Side-chain swaps in a nanobody against an HPt domain

The target is an HPt domain-containing protein from Carboxylicivirga, possibly one domain of a longer chain: MDVKNIFIKETSDNLAVLEQELVALVQPSKRALEIVIRTMHNIKGTAPMVGYNTLPIIAQPIEKAYNKALSSGEDIDHTMVDKTIHAVSILKDLLISEEAHTPQTKEEQKVLVDYFNSING

The starting binder is a nanobody (VHH) of 118 residues: QVKLEESGGGLVQAGGSLRLSCAASGRLSDLSVVGWFRQTPGKERELVAAIRIREGLTHYADSVKGRFTISRDNAKSTVYLQMNSLKPEDTAVYYCAAFDLSDKSEYWGPGTQVTVSS

The site on the target has two parts. One runs from helical Glu19 and Gln20 into a nonpolar loop of Leu22, Val23, Ala24, Leu25 and Val26. The other begins at loop residue Asp77 and follows a helix bearing His78, Thr79, Val81, Asp82 and Ile85. Residues are numbered sequentially along each chain, without an antibody numbering scheme.

All structures and binding outcomes here are computed predictions, not measurements. Each mutant is made from, and compared with, the best design so far, called the parent.

1. The R52K mutant is predicted to bind the target worse and is dropped. The swap keeps a positive charge in CDR2 but exchanges a flat guanidinium group for an amine with fewer hydrogen-bond donors. Neither nanobody can be placed reliably on the target, so no contact explains the difference.

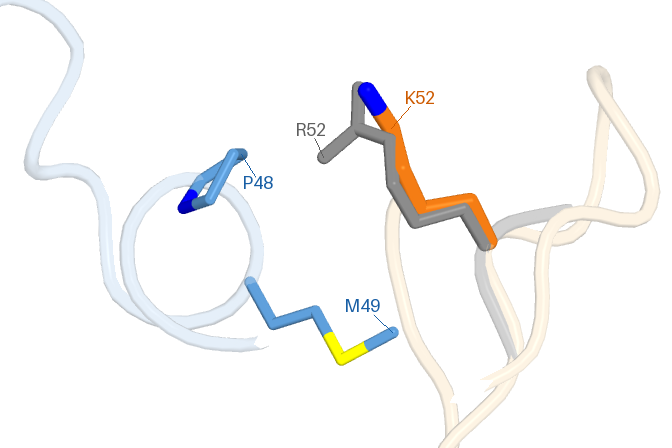
R52K near target Pro48 and Met49, with the parent laid onto the mutant's pose, the old side chain in gray, the new one in orange and target residues in blue. Throughout, dashed lines are the polar contacts of just the one model drawn; the text follows the consensus of the predictions, so the two can differ.

2. L57R: predicted binding deteriorates relative to the parent. A nonpolar CDR2 side chain becomes long and charged, but the pose is uncertain before and after, which leaves the cause open. The starting design remains the parent.

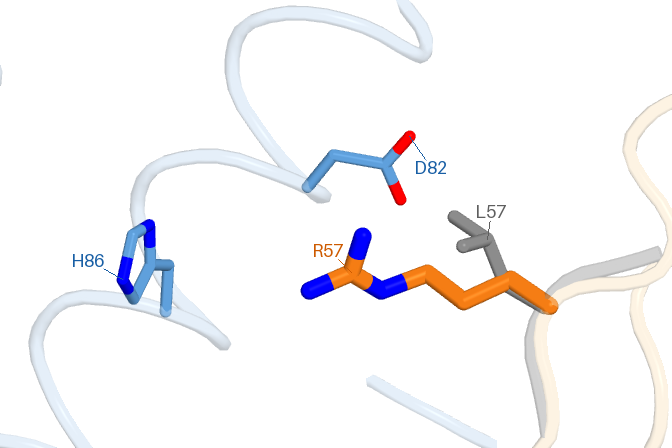
L57R near target Asp82 and His86, with the parent laid onto the mutant's pose.

3. With F99D applied, binding is expected to be enhanced, and the mutant becomes the parent. A defined pose emerges, in which Asp99 of CDR3 rests against target Leu25 and His78 and hydrogen-bonds to the histidine. A short carboxylate plausibly suits this meeting point of loop and helix, since it takes less room than a phenyl ring and offers the imidazole a polar partner.

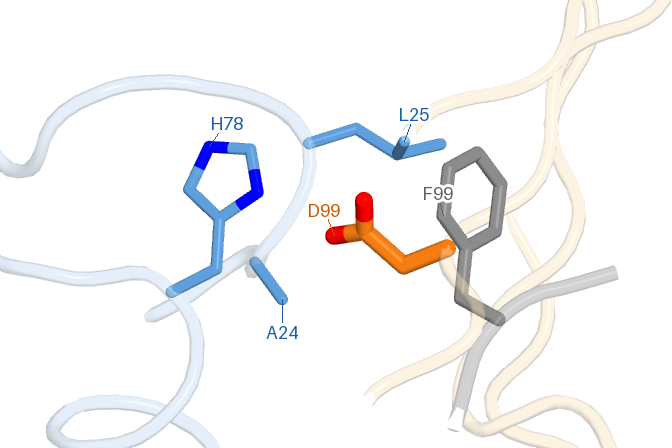
F99D with target Ala24, Leu25 and His78.

4. For L57Y, the verdict is a large predicted loss. In the parent, Leu57 of CDR2 lies against target Glu19, whereas the tyrosine mutant has no dependable pose. The larger, rigid ring may fit poorly beside the target helix, and leucine stays.

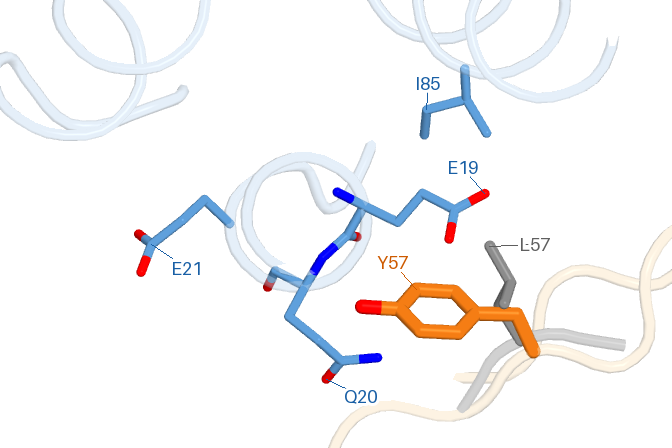
L57Y laid onto the parent's pose, with target Glu19, Gln20, Glu21 and Ile85.

5. The S32R mutant shows neither gain nor loss in predicted binding and is not carried forward. Ser32 of CDR1 only grazes target Asp82, while arginine forms a salt bridge to it and both packs against and hydrogen-bonds to target His78. Meanwhile, binder Leu101 loses its packing on those same residues, so the new contacts may merely replace the old.

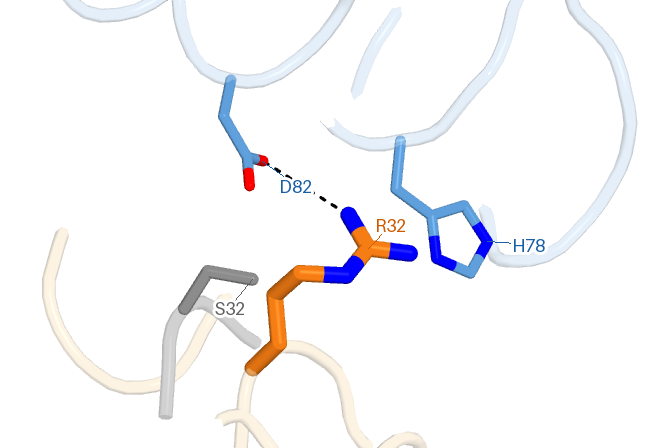
S32R with target His78 and Asp82.

6. L101N: modelled binding falls below that of the parent, which is kept. Leu101 of CDR3 covers target His78, Thr79 and Asp82, and with asparagine the pose becomes uncertain. At this stage the leucine probably supplies nonpolar packing that a polar amide of similar size cannot.

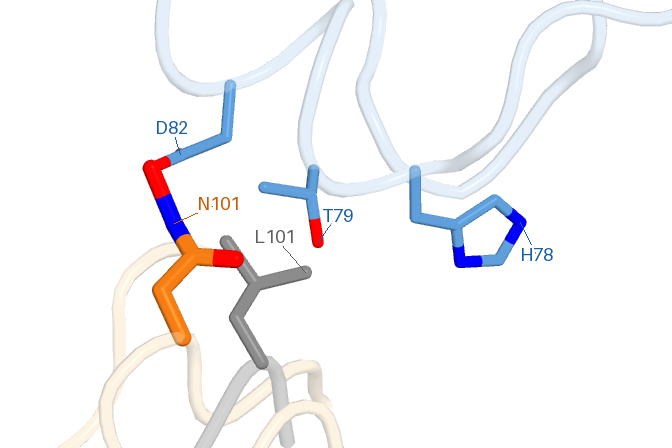
L101N with target His78, Thr79 and Asp82.

7. With D99L applied, predicted binding is reduced, and the swap is discarded. Leucine cannot make the hydrogen bond that binder Asp99 offers target His78, and the complex is no longer well defined. Although target Leu25 is adjacent, a nonpolar side chain apparently does not suffice here.

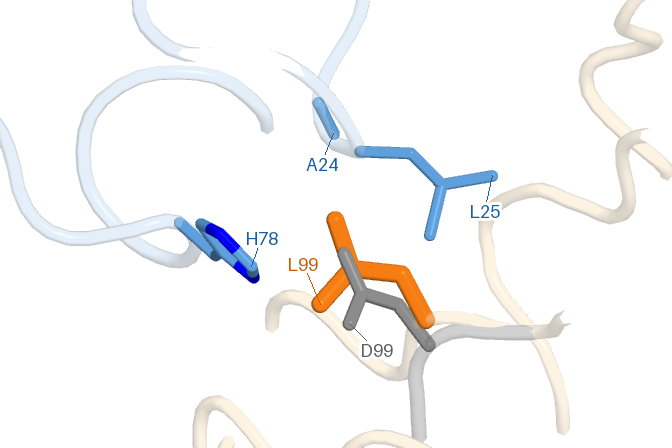
D99L laid onto the parent's pose, with target Ala24, Leu25 and His78.

8. For G35T, R54K and H59P together, the verdict is a large computed loss, and the parent stands. Before the swaps, Gly35 of CDR1 just reaches target Leu25, Arg54 of CDR2 brushes target His86, and His59 of CDR2 rests on target Val23. Afterward there is no trustworthy pose. Proline could distort CDR2, or threonine could crowd the target loop, but the blame cannot be assigned to any one swap.

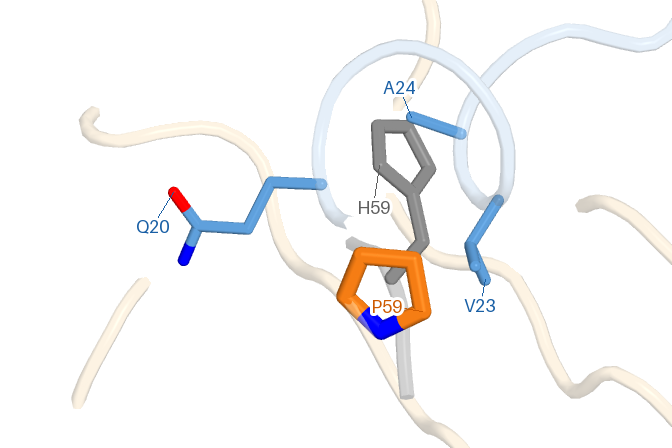
H59P with target Gln20, Val23 and Ala24.

9. The D99T mutant is expected to bind worse and is set aside. The contacts of binder Asp99 with target Leu25 and His78 again give way to an uncertain pose. Threonine is small and polar, so its result, taken with those of leucine and phenylalanine, suggests that the charge or geometry of the carboxylate matters.

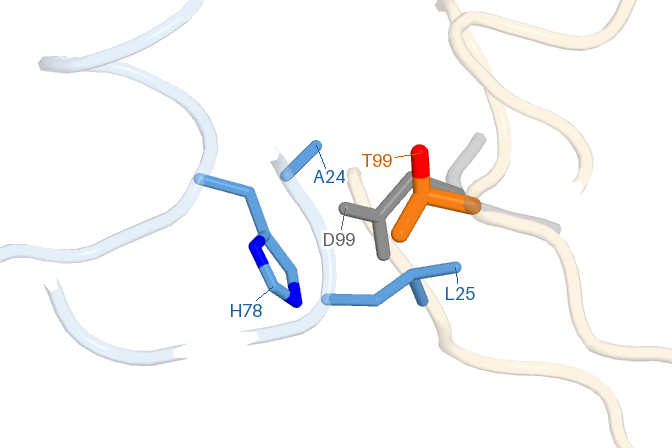
D99T with target Ala24, Leu25 and His78.

10. S32K: predicted binding deteriorates sharply, and the parent is unchanged. Binder Ser32 sits at the edge of target Asp82, yet lysine yields no settled pose. Since arginine is tolerated in the same parent, positive charge alone seems insufficient. A long side chain here may need the broad guanidinium group to engage target His78 and Asp82 together.

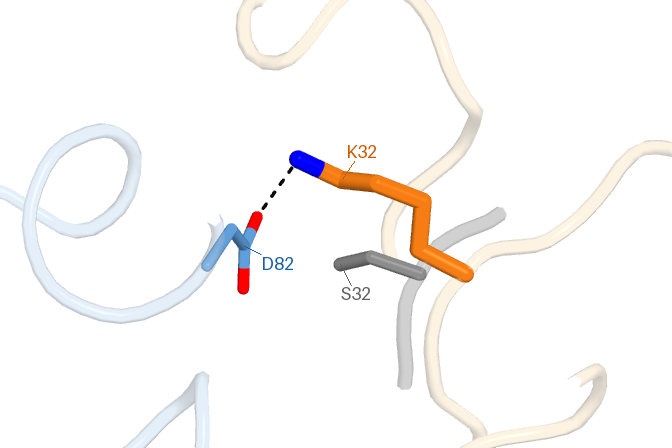
S32K with target Asp82.

11. With S32R and V33A applied, modelled binding is greatly enhanced, and both pass into the parent. Binder Arg32 again bonds to target His78 and Asp82, while binder Leu101 loses its packing on them. Ala33 of CDR1 lies against target Leu25, as the valine did, and packing on target Ile85 shifts from binder Arg52 to binder Leu57. Because S32R alone is neutral, the gain points to V33A, at least alongside arginine. The smaller side chain may let target Leu25 settle more comfortably against the nanobody.

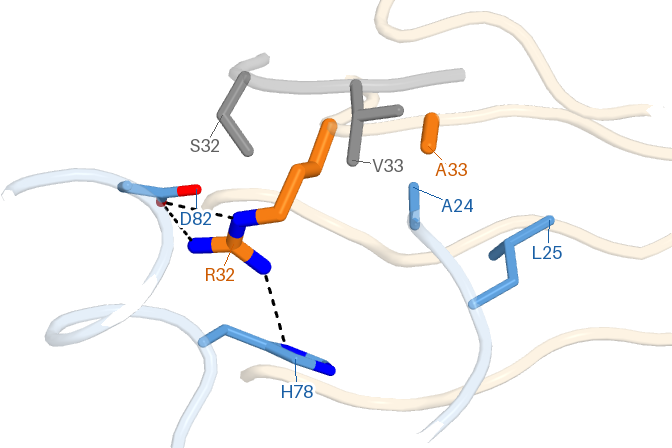
S32R and V33A with target Ala24, Leu25, His78 and Asp82.

12. For R32Y, the verdict is a heavy predicted loss, so arginine stays. Binder Arg32 has a salt bridge to target Asp82 and a hydrogen bond to target His78, whereas the tyrosine mutant cannot be placed with confidence. The ring probably brings bulk to this polar patch without a compensating charge pair.

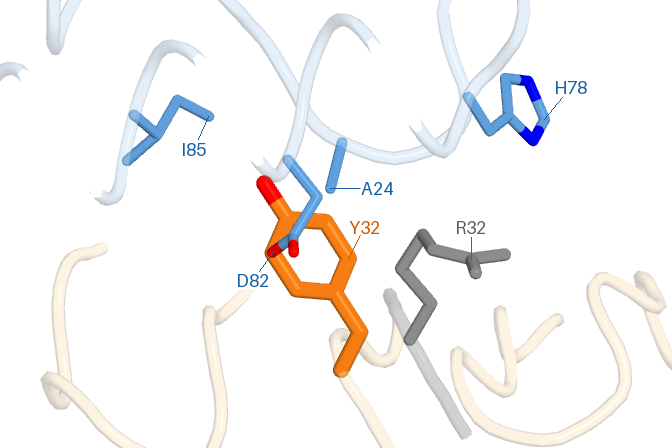
R32Y with target Ala24, His78, Asp82 and Ile85.

13. The mutant combining R32Y, R52G and D99I is predicted to bind far worse and is dropped. It removes the salt bridges from binder Arg32 and Arg52 to target Asp82, and replaces the aspartate that lies against target Leu25 and His78. No reliable pose remains. R32Y is already damaging alone, so the separate costs of the other swaps are unknown.

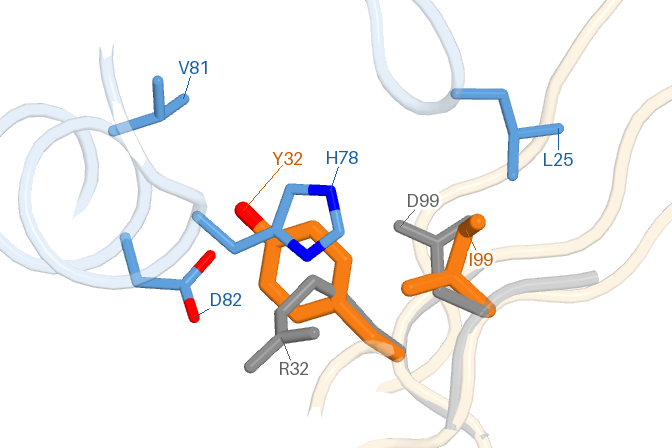
R32Y and D99I laid onto the parent's pose, with target Leu25, His78, Val81 and Asp82.

14. R54I, L101R and E106Q: computed binding improves over the parent, and all three are kept. Binder positions 54 and 101 make no persistent target contact before or after, which may be why Leu101 can now be replaced. In CDR3, Glu106 only skims target Leu25, but Gln106 hydrogen-bonds to its backbone. Binder Asp99 also gains a bond to that backbone, and binder Arg52 regains target Ile85. An amide can donate a hydrogen bond as a carboxylate cannot, making E106Q a plausible contributor, though no mutant isolates it.

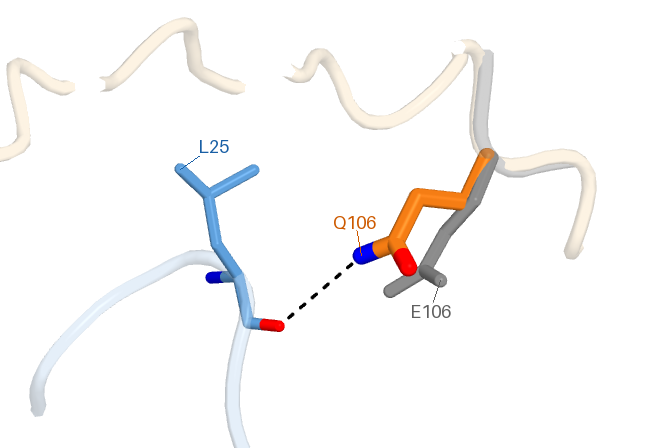
E106Q with target Leu25.

15. With R32S applied, predicted binding is enhanced, and the restored serine joins the parent. The arginine's salt bridge and its contacts with target His78 give way to a hydrogen bond from serine to target Asp82. Binder Arg52 now bonds to the backbone of target Leu22 and touches target Ala24, and the backbone of binder Asp100 bonds to target His78. Binder Asp99 loses its bond to the target Leu25 backbone. The small serine appears to let neighboring loops fit better, outweighing the lost charge pair.

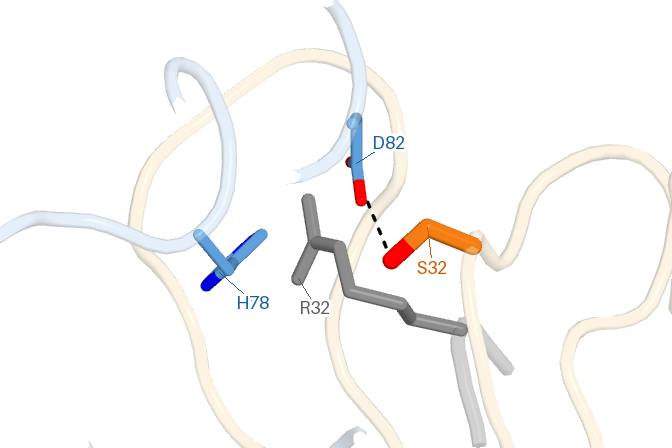
R32S with target His78 and Asp82.

16. For S32N with L57F, the verdict is a large modelled loss, and neither is kept. In the parent, binder Ser32 bonds to target Asp82 and binder Leu57 packs against target Glu19 and Ile85, but the mutant has no clear pose. The phenylalanine recalls the unfavorable tyrosine at position 57, although the asparagine may be just as responsible.

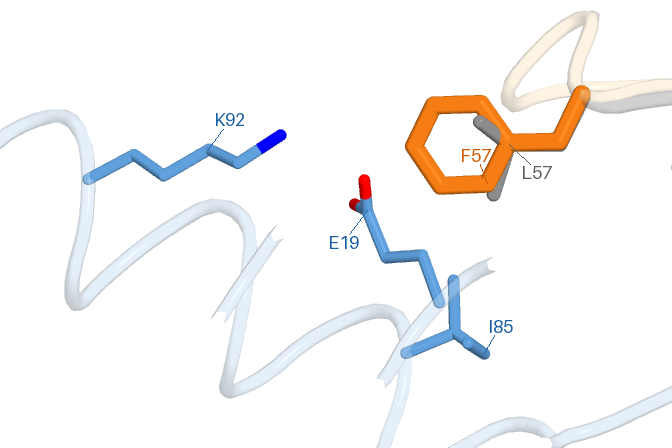
L57F laid onto the parent's pose, with target Glu19, Ile85 and Lys92.

The best design overall is mutant 15, which carries V33A, R54I, F99D, L101R and E106Q. It is predicted to bind far better than the starting nanobody, with a confidently modelled interface.

Its sequence is: QVKLEESGGGLVQAGGSLRLSCAASGRLSDLSAVGWFRQTPGKERELVAAIRIIEGLTHYADSVKGRFTISRDNAKSTVYLQMNSLKPEDTAVYYCAADDRSDKSQYWGPGTQVTVSS

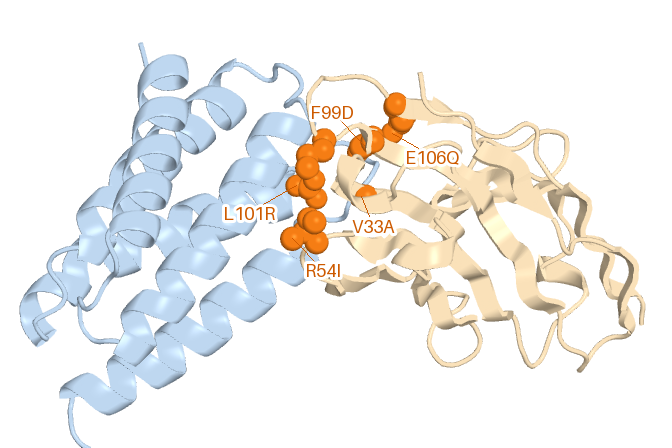
The whole final complex, with the target in pale blue, the binder in pale orange and side chains that differ from the start as orange spheres.

At the target loop, the predictions favor a nonpolar surface edged with hydrogen-bonding groups. Binder Ala33, Ala50 and framework Phe37 receive target Leu25, with alanine preferred to valine at 33, while binder Phe37 and Leu47 meet target Val26. Binder Gln106 bonds to the backbone of target Leu25. Nearby, binder His59 lies on target Gln20 and Val23 and bonds to the backbone of target Glu19, and the backbone of binder Thr58 bonds to target Gln20.

Along the target helix bearing His78, they favor well-placed polar partners. Binder Asp99 sits against target Leu25 and His78, and a small binder Ser32 bonds to target Asp82. Binder Arg52 links target Asp82 to the target loop, and binder Lys104 pairs with target Asp77. Binder Leu57 supplies aliphatic packing across target Glu19 and Ile85.

The predictions disfavor tyrosine or arginine at binder position 57, nonpolar residues or threonine at 99, lysine or tyrosine at 32, and lysine at 52. Asparagine at 101 is also unfavorable while the leucine there still packs on the target. Overall fit appears to count for more than any one side chain's contacts, so a small residue can serve better than a large one that adds a salt bridge.